Editing a minibinder against a Dyadobacter DUF4174 protein

A methionine, set just after a proline in a helix near the C-terminus, is the most distinctive residue of this site on the target, a DUF4174 domain-containing protein from Dyadobacter. The structures and binding changes below all came from computation, and none was checked by experiment.

Target sequence: MLLLTDQPRRVLLFYKNENKEVWNKQTAELEANKAGVKDRDINIESYEFSKNPELWKKWKIDPSKSFTFILIGRDGGEKHRSEKVVSHQELFGKIDAMPMRKNEVR

Starting binder sequence: SEEERRERERMMEELRRRLAAGARNLAEYESKGIEMDPGEKAYLLRRMARELAMLRALAALSQ

In silico complex, binder last:
């Protein structure tokens, strides 16, 4: 019966060790709002550049940026991208507008 | 067993609720004349097809 569960939403956080200030702020924002993150079934994945250089090519990430945020819906599609901190209000607002989110509210 | 029967009925009720919600969502987009994102729509339709198949299978076990 676990087969009734949907694919989770994904937030991919890409950062560089030499300048991780934005990544630190982003993870703190998500942790401070973890109830809303859990309610929206969001998996947070962080990838550091020196350990994952191939992912920069895969996701076409601007190598000049120290931080990249990518939101992926349940359908596997990219819904949003940012090189700055995404507030929980913006993140939750984008998810709450998604068709698949409407099935989850009642 | 009786526990298995109760569990089947709970799952059937959940499947019915999920199918109804999906149908209302699709109908809302259609009534407003707004196109649903194609990837989201495809995923929802695949999920509903799977849910319907499961519901029919569970209903057959309850006969």
């Amino acid at each position: 019966m676990l087969l009734l569960t949907d694919q989770p939403r994904r937030v991919l956080l890409f950062y560089k060790n030499e300048n991780k200030e934005v990544w630190n702020k982003q993870t703190a924002e998500l942790e401070a709002n973890k109830a809303g993150v859990k309610d929206r079934d969001i998996n947070i994945e962080s990838y550091e550049f020196s350990k994952n250089p191939e992912l920069w090519k895969k996701w076409k990430i601007d190598p000049s940026k120290s931080f990249t945020f990518i939101l992926i819906g349940r359908d596997g599609g990219e819904k949003h991208r940012s090189e700055k901190v995404v507030s929980h209000q913006e993140l939750f607002g984008k998810i709450d507008a998604m068709p698949m989110r409407k099935n989850e509210v009642r | 067993s009786e526990e298995e029967r109760r569990e089947r009925e709970r799952m059937m009720e959940e499947l019915r609720r999920r199918l109804a919600a999906g149908a209302r969502n699709l109908a809302e987009y259609e009534s407003k004349g707004i196109e649903m994102d194609p990837g989201e729509k495809a995923y929802l339709l695949r999920r509903m097809a799977r849910e319907l198949a499961m519901l029919r299978a569970l209903a057959a076990l309850s006969q």

That methionine is the target's M100, with P99, K102 and N103 in the same helical stretch and R106 just beyond. The site also included the target's N-terminal loop from M1 to Q7, a loop carrying R74 and D75, and K79 on a strand. The 63-residue binder met this surface with two helices and the loop between them. Each new design was made from the best design so far and compared with it.

Design 1. The edit E to V at position 40 was predicted to impair binding. In helix 2, the binder's E40 had formed a salt bridge with the target's K79, hydrogen-bonded to the M100 backbone and rested against D75, P99 and M100. The variant could not be placed reliably on the target. Valine's side chain offers neither charge nor hydrogen bonding, which probably explained the loss.

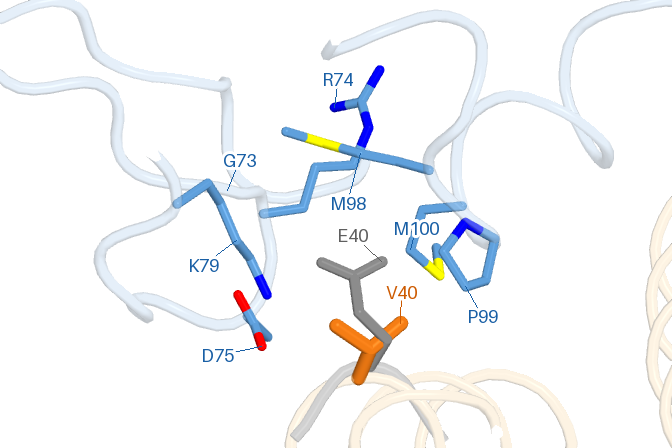
E to V at position 40, overlaid on the earlier pose, with the old side chain in gray, the new one in orange and target residues including D75, K79 and M100 in blue. Dashes in these pictures mark polar contacts in a single prediction; the discussion ignores those that don't recur across predictions.

Design 2. Together, R to I at position 24 and L to Q at position 44 were strongly disfavored by the calculation. The binder's R24, in helix 1, had no stable contact with the target, whereas L44, in helix 2, lay against the target's M100. No dependable bound structure emerged. Putting a polar amide beside methionine was a plausible cause, although the edits were not separated.

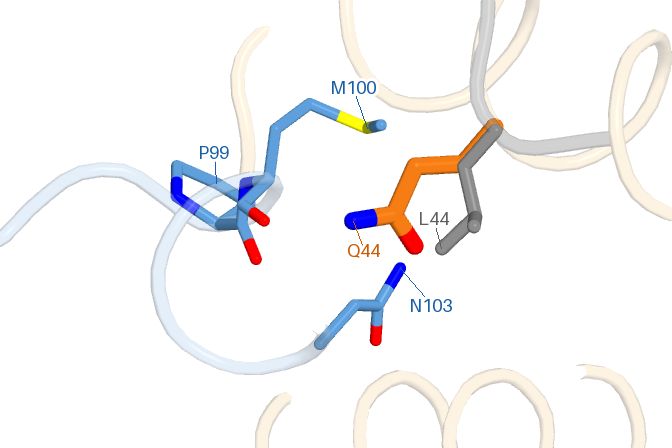
L to Q at position 44, overlaid on the earlier pose near the target's P99, M100 and N103.

Design 3. With G to H at position 39 and L to S at position 44, predicted binding was greatly reduced. The binder's G39, in helix 2, had only grazed the target's D75, and the variant's position was uncertain. Small, polar serine would be a poor substitute for leucine against the target's M100, but the histidine could have contributed too.

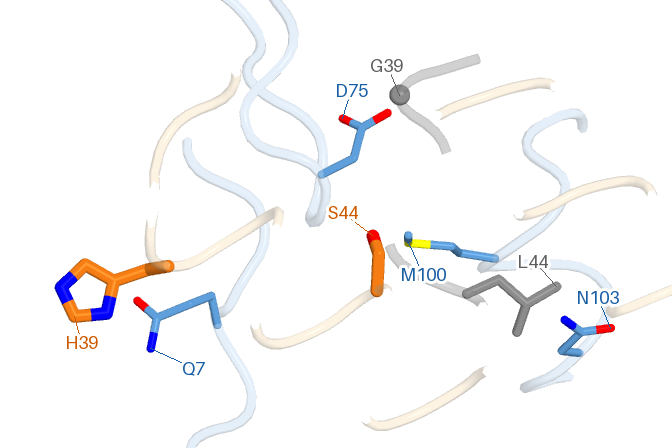
L to S at position 44 and G to H at position 39, with the target's Q7, D75, M100 and N103.

Design 4. Changing G to S at position 22 left predicted binding essentially unchanged. This helix 1 glycine had brushed the target's N103, and serine formed a hydrogen bond to it. The binder's R47 also settled against the target's D6. A new hydrogen bond may only repay the cost of taking polar groups out of water. The edit was not kept.

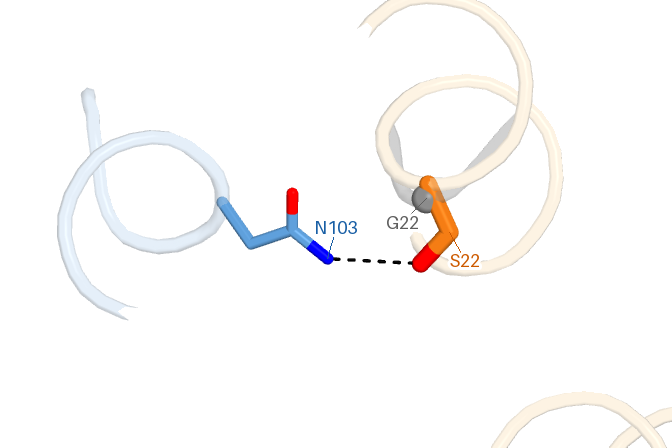
G to S at position 22, beside the target's N103.

Design 5. On its own, G to H at position 39 made the binder less likely to bind, by the model. Glycine had sat at the edge of the target's D75, and the histidine variant gave no trustworthy arrangement to inspect. The penalty was smaller than in design 3, suggesting that serine at position 44 had added damage of its own there.

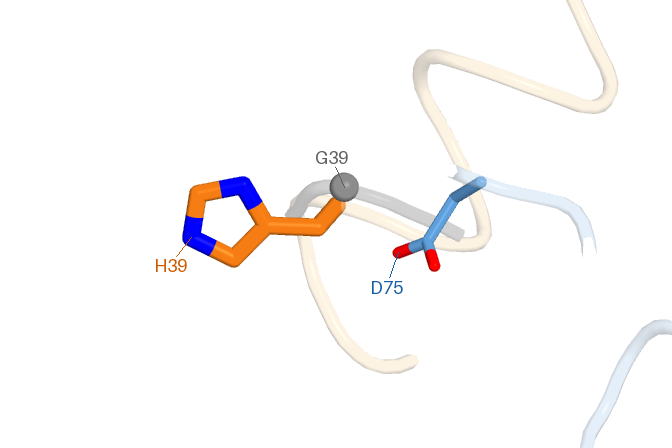
G to H at position 39, beside the target's D75.

Design 6. The edit G to A at position 39 was predicted to be very damaging. Again the binder could not be positioned with confidence. Close approach to the target's D75 may leave little room for a side chain, or the backbone may need glycine's flexibility. Bulk alone could not explain why alanine fared worse than histidine, and the contacts did not settle it.

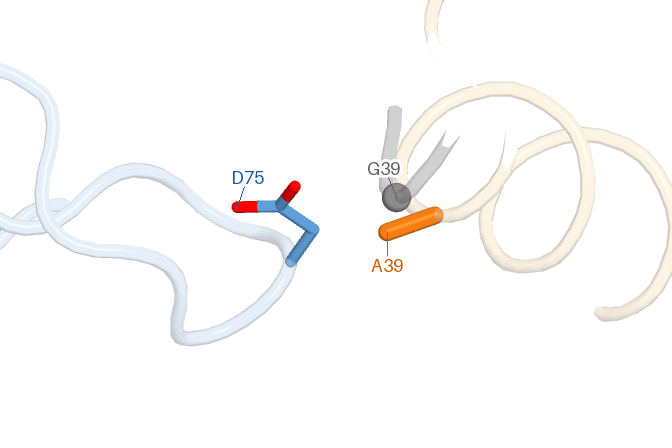
G to A at position 39, with the target's D75.

Design 7. Changing N to L at position 25 was predicted to improve binding. The helix 1 asparagine had hydrogen-bonded to the backbone of the target's P99, while leucine nestled against P99 and N103. Covering the nonpolar proline ring was apparently worth more than that hydrogen bond, and leucine also suits a helix better. This became the best design so far.

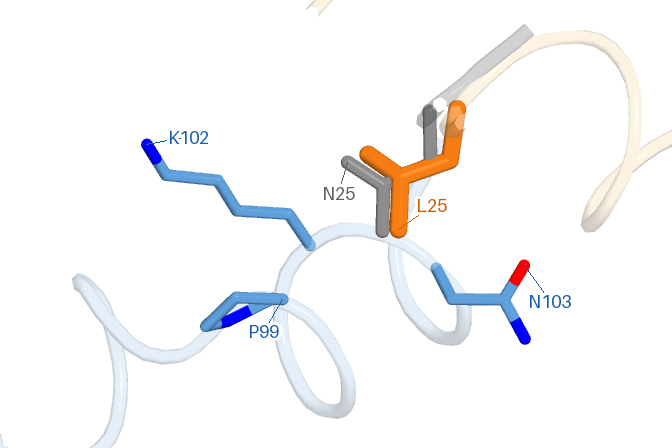
N to L at position 25, with the target's P99, K102 and N103.

Design 8. The pair E to R at position 9 and R to Q at position 50 was predicted to be tolerated, with no clear gain. Binder position 9 made no lasting target contact either way. In helix 2, R50 had leaned on the target's L3, whereas glutamine only skimmed L4. The binder's E51 gained contact with the target's L4, but its R18 lost a salt bridge to D6 and its Y43 lost packing with Q7. These shifts may have cancelled out, and neither edit was carried forward.

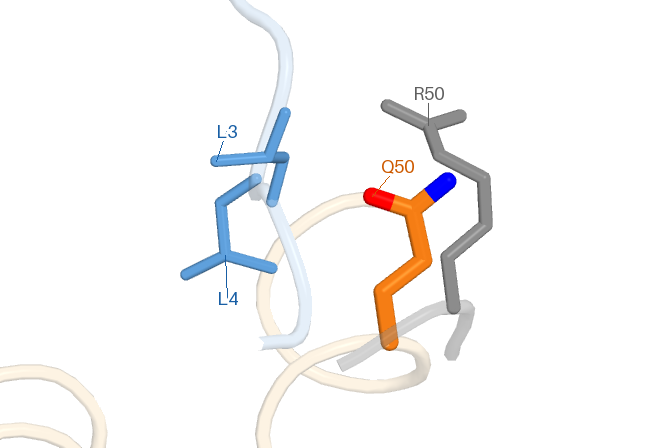
R to Q at position 50, near the target's L3 and L4.

Design 9. Combining A to E at position 21 with E to R at position 40 was predicted to impair binding severely. The binder's A21, in helix 1, had made only glancing contact with the target's N103, while E40 had paired with the target's K79. No reliable complex was obtained. Arginine would turn that attraction into repulsion, a likely cause, though the effect of position 21 remained unknown.

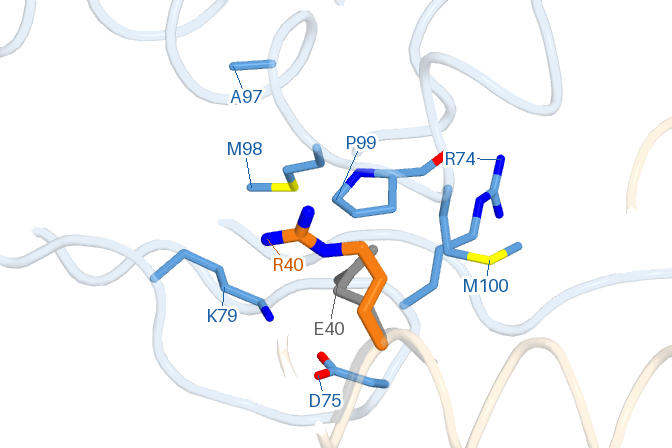
E to R at position 40, overlaid on the earlier pose among the target's R74, D75, K79 and M100.

Design 10. After A to S at position 21, predicted binding was about the same. Where alanine had scarcely reached the target's N103, serine hydrogen-bonded to both its side chain and its backbone. As in design 4, bonding to this asparagine brought no evident benefit, perhaps because water serves it equally well. Alanine stayed.

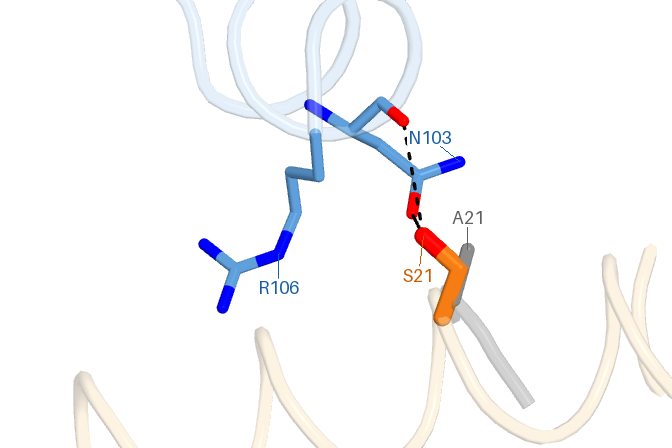
A to S at position 21, with the target's N103 and R106.

Design 11. The calculation disfavored G to Y at position 22 combined with E to L at position 51. In the best design so far, the binder's G22 backbone had hydrogen-bonded to the target's N103, but tyrosine made only faint contact with D6, M100 and N103. Leucine in helix 2 just reached the target's L4, where glutamate had no regular partner. The binder's R47 gained contacts with the target's L4 and D6, yet E40 lost its hydrogen bond and packing with the target's M100. The large ring may have wedged the surfaces apart, although neither edit was tested alone.

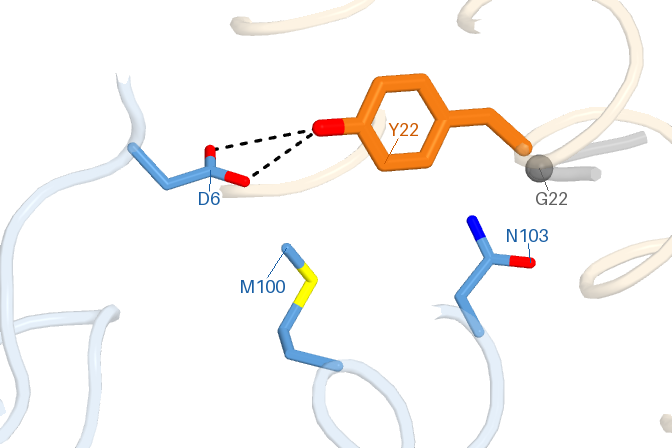
G to Y at position 22, with the target's D6, M100 and N103.

Design 12. Carrying E to H at position 40 and Y to A at position 43, the binder was far less likely to bind, by the model. Its Y43, in helix 2, had spanned the target's D6, Q7, R74, D75 and M100, hydrogen-bonding to D6 and the Q7 backbone. The variant had no convincing placement. Alanine could hardly fill that space, and histidine would not reproduce the salt bridge to the target's K79, so either edit could have been responsible.

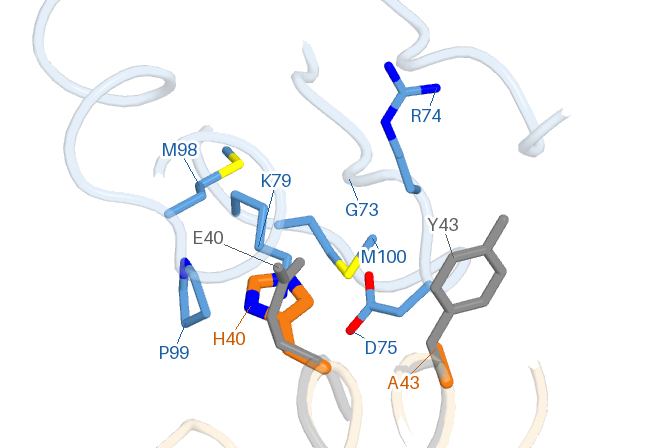
E to H at position 40 and Y to A at position 43, overlaid on the earlier pose near the target's R74, D75, K79 and M100.

Design 13. Predicted binding was reduced by R to Y at position 18. From helix 1, arginine had lain against the target's L4, hydrogen-bonded to its backbone and formed a salt bridge with D6. Tyrosine merely brushed the target's L2. The binder's L15 and Y43 also lost packing with the target's L4 and Q7, respectively. A rigid ring seemed to fit this loop less well than a long, flexible side chain.

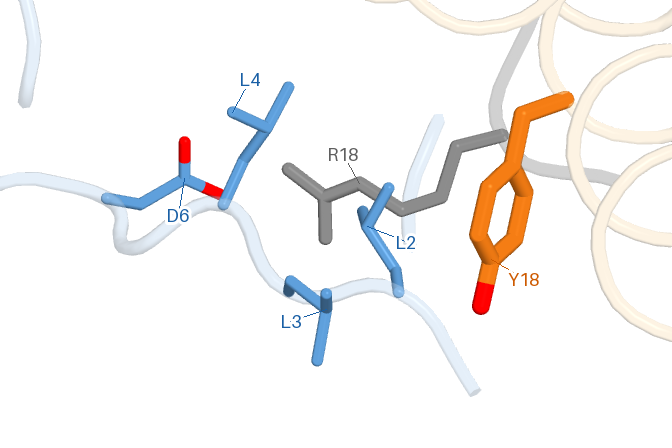
R to Y at position 18, with the target's L2, L3, L4 and D6.

Design 14. Making both L to E at position 25 and D to G at position 37 was predicted to be highly damaging. The binder's L25 had covered the target's P99 and N103, and its loop residue D37 had formed a salt bridge with the target's K79, despite the like charge of D75 nearby. The bound arrangement became uncertain. A charge against proline, a missing salt bridge and a looser loop were all possible causes.

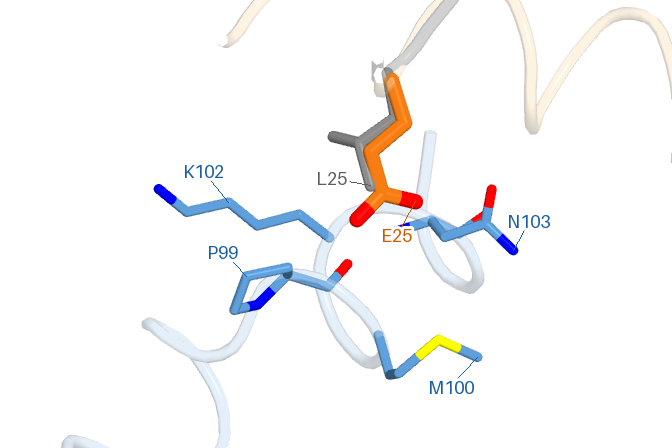
L to E at position 25, overlaid on the earlier pose beside the target's P99, M100, K102 and N103.

Design 15. The combination of M to V at position 11 and R to E at position 24 was favored by the calculation. In helix 1, methionine had rested on the target's M1, and valine met L2 instead. Arginine had been close to the target's R106, another positive charge, whereas glutamate made light contact with it. Relief of that repulsion was a reasonable explanation, but valine's share could not be separated. Both edits entered the best design so far.

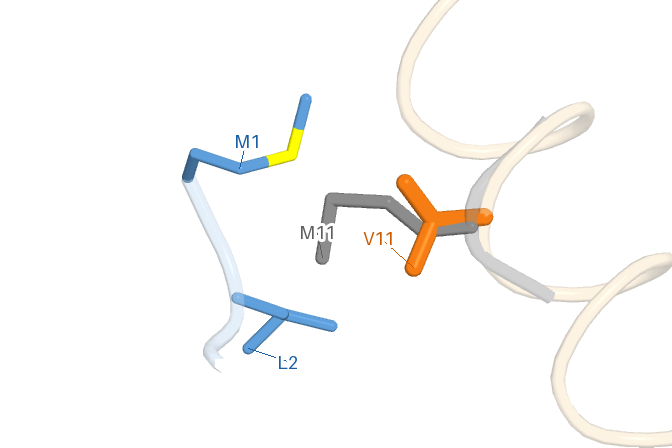
M to V at position 11, with the target's M1 and L2.

Design 16. Predicted binding was sharply reduced by L to F at position 15 together with R to E at position 47. The binder's L15, in helix 1, had been in marginal contact with the target's L4, while R47, in helix 2, had a salt bridge to the target's D6. The variant could not be reliably positioned. Glutamate would probably repel D6, although the bulkier phenylalanine might also have interfered.

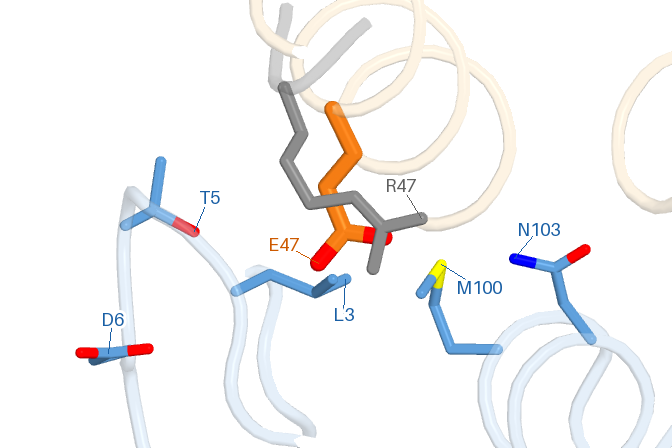
R to E at position 47, with target residues including D6, M100 and N103.

Design 17. The edit R to K at position 47 was predicted to be advantageous. Arginine's salt bridge to the target's D6 gave way to lysine lying along D6 and M100. The binder's E14 and L15 gained contact with the target's L3, and Y29 gained a hydrogen bond to the target's K102. Meanwhile, the binder's V11 left the target's L2, and R18 lost its own salt bridge to D6. The slimmer lysine may have allowed a better fit while keeping positive charge near the aspartate. This became the best design so far.

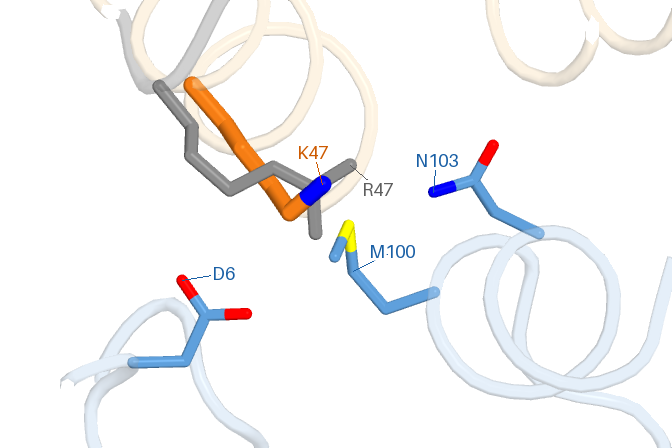
R to K at position 47, with the target's D6, M100 and N103.

Design 18. The calculation strongly disfavored E to M at position 40. Methionine still lay against the target's P99 and M100, but the salt bridge to K79 and the hydrogen bonds to D75 and the M100 backbone were gone. Helix 1 contacts also shifted from the target's L3 toward L2 and L4, and the binder's G22 lost its bond to the target's N103. Together with design 1, this suggested that nonpolar contact could not replace the carboxylate.

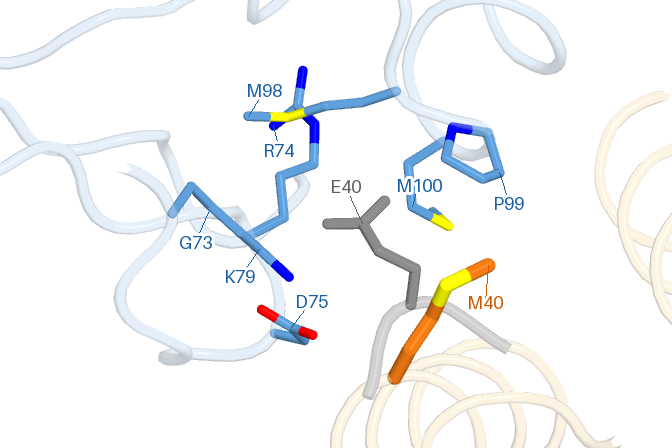
E to M at position 40, among target residues including D75, K79, P99 and M100.

Design 19. Changing L to Y at position 25 was predicted to impair binding greatly. Leucine had fitted among the target's P99, K102, N103 and R106, and the tyrosine variant yielded no credible complex. Its longer, rigid ring was probably too much for that space, so leucine stayed.

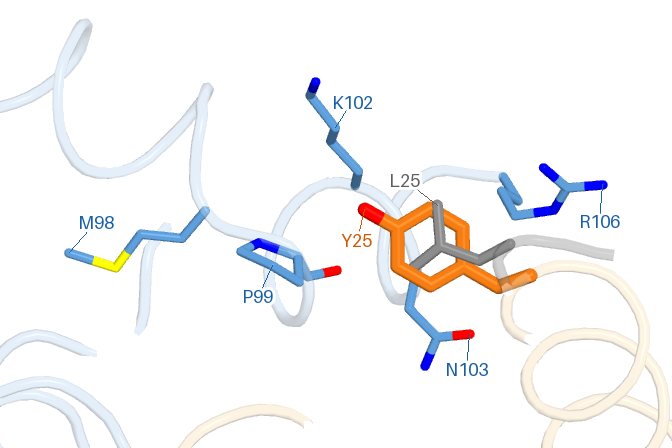
L to Y at position 25, with target residues including P99, K102, N103 and R106.

The best design overall was design 17, whose predicted binding was greatly improved over the start. It carried M to V at position 11, R to E at position 24, N to L at position 25 and R to K at position 47.

Final binder sequence: SEEERRERERVMEELRRRLAAGAELLAEYESKGIEMDPGEKAYLLRKMARELAMLRALAALSQ

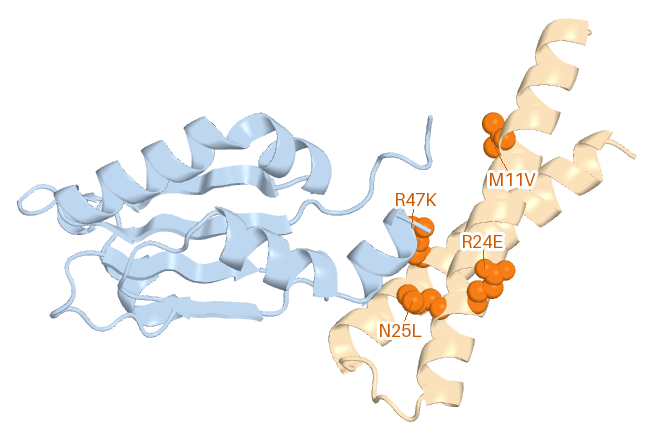
The whole final complex, with the target in pale blue, the binder in pale orange and side chains that differ from the start as orange spheres.

For this target, the predictions favored a binder that surrounded P99 and M100 with nonpolar surface and matched the charges nearby. The clearest preference was glutamate at binder position 40, reaching the target's K79 and the M100 backbone. Position 25 favored leucine over both asparagine and tyrosine, and position 39 favored glycine. The binder's Y43 and L44 against the target's M100, and its D37 opposite K79, also looked worth keeping, although they were only changed alongside other residues.

Toward the edges, the predictions favored lysine at binder position 47 beside the target's D6, and arginine over tyrosine at position 18. Glutamate at position 24, which formed a salt bridge with the target's R106 in the final model, was favored jointly with valine at position 11. The calculations argued against removing the carboxylate at 40 or adding a side chain at 39 and, less directly, against polar residues at 44, acidic ones at 25 or 47, and a large ring at 22. Extra serine hydrogen bonds to the target's N103 brought no predicted gain.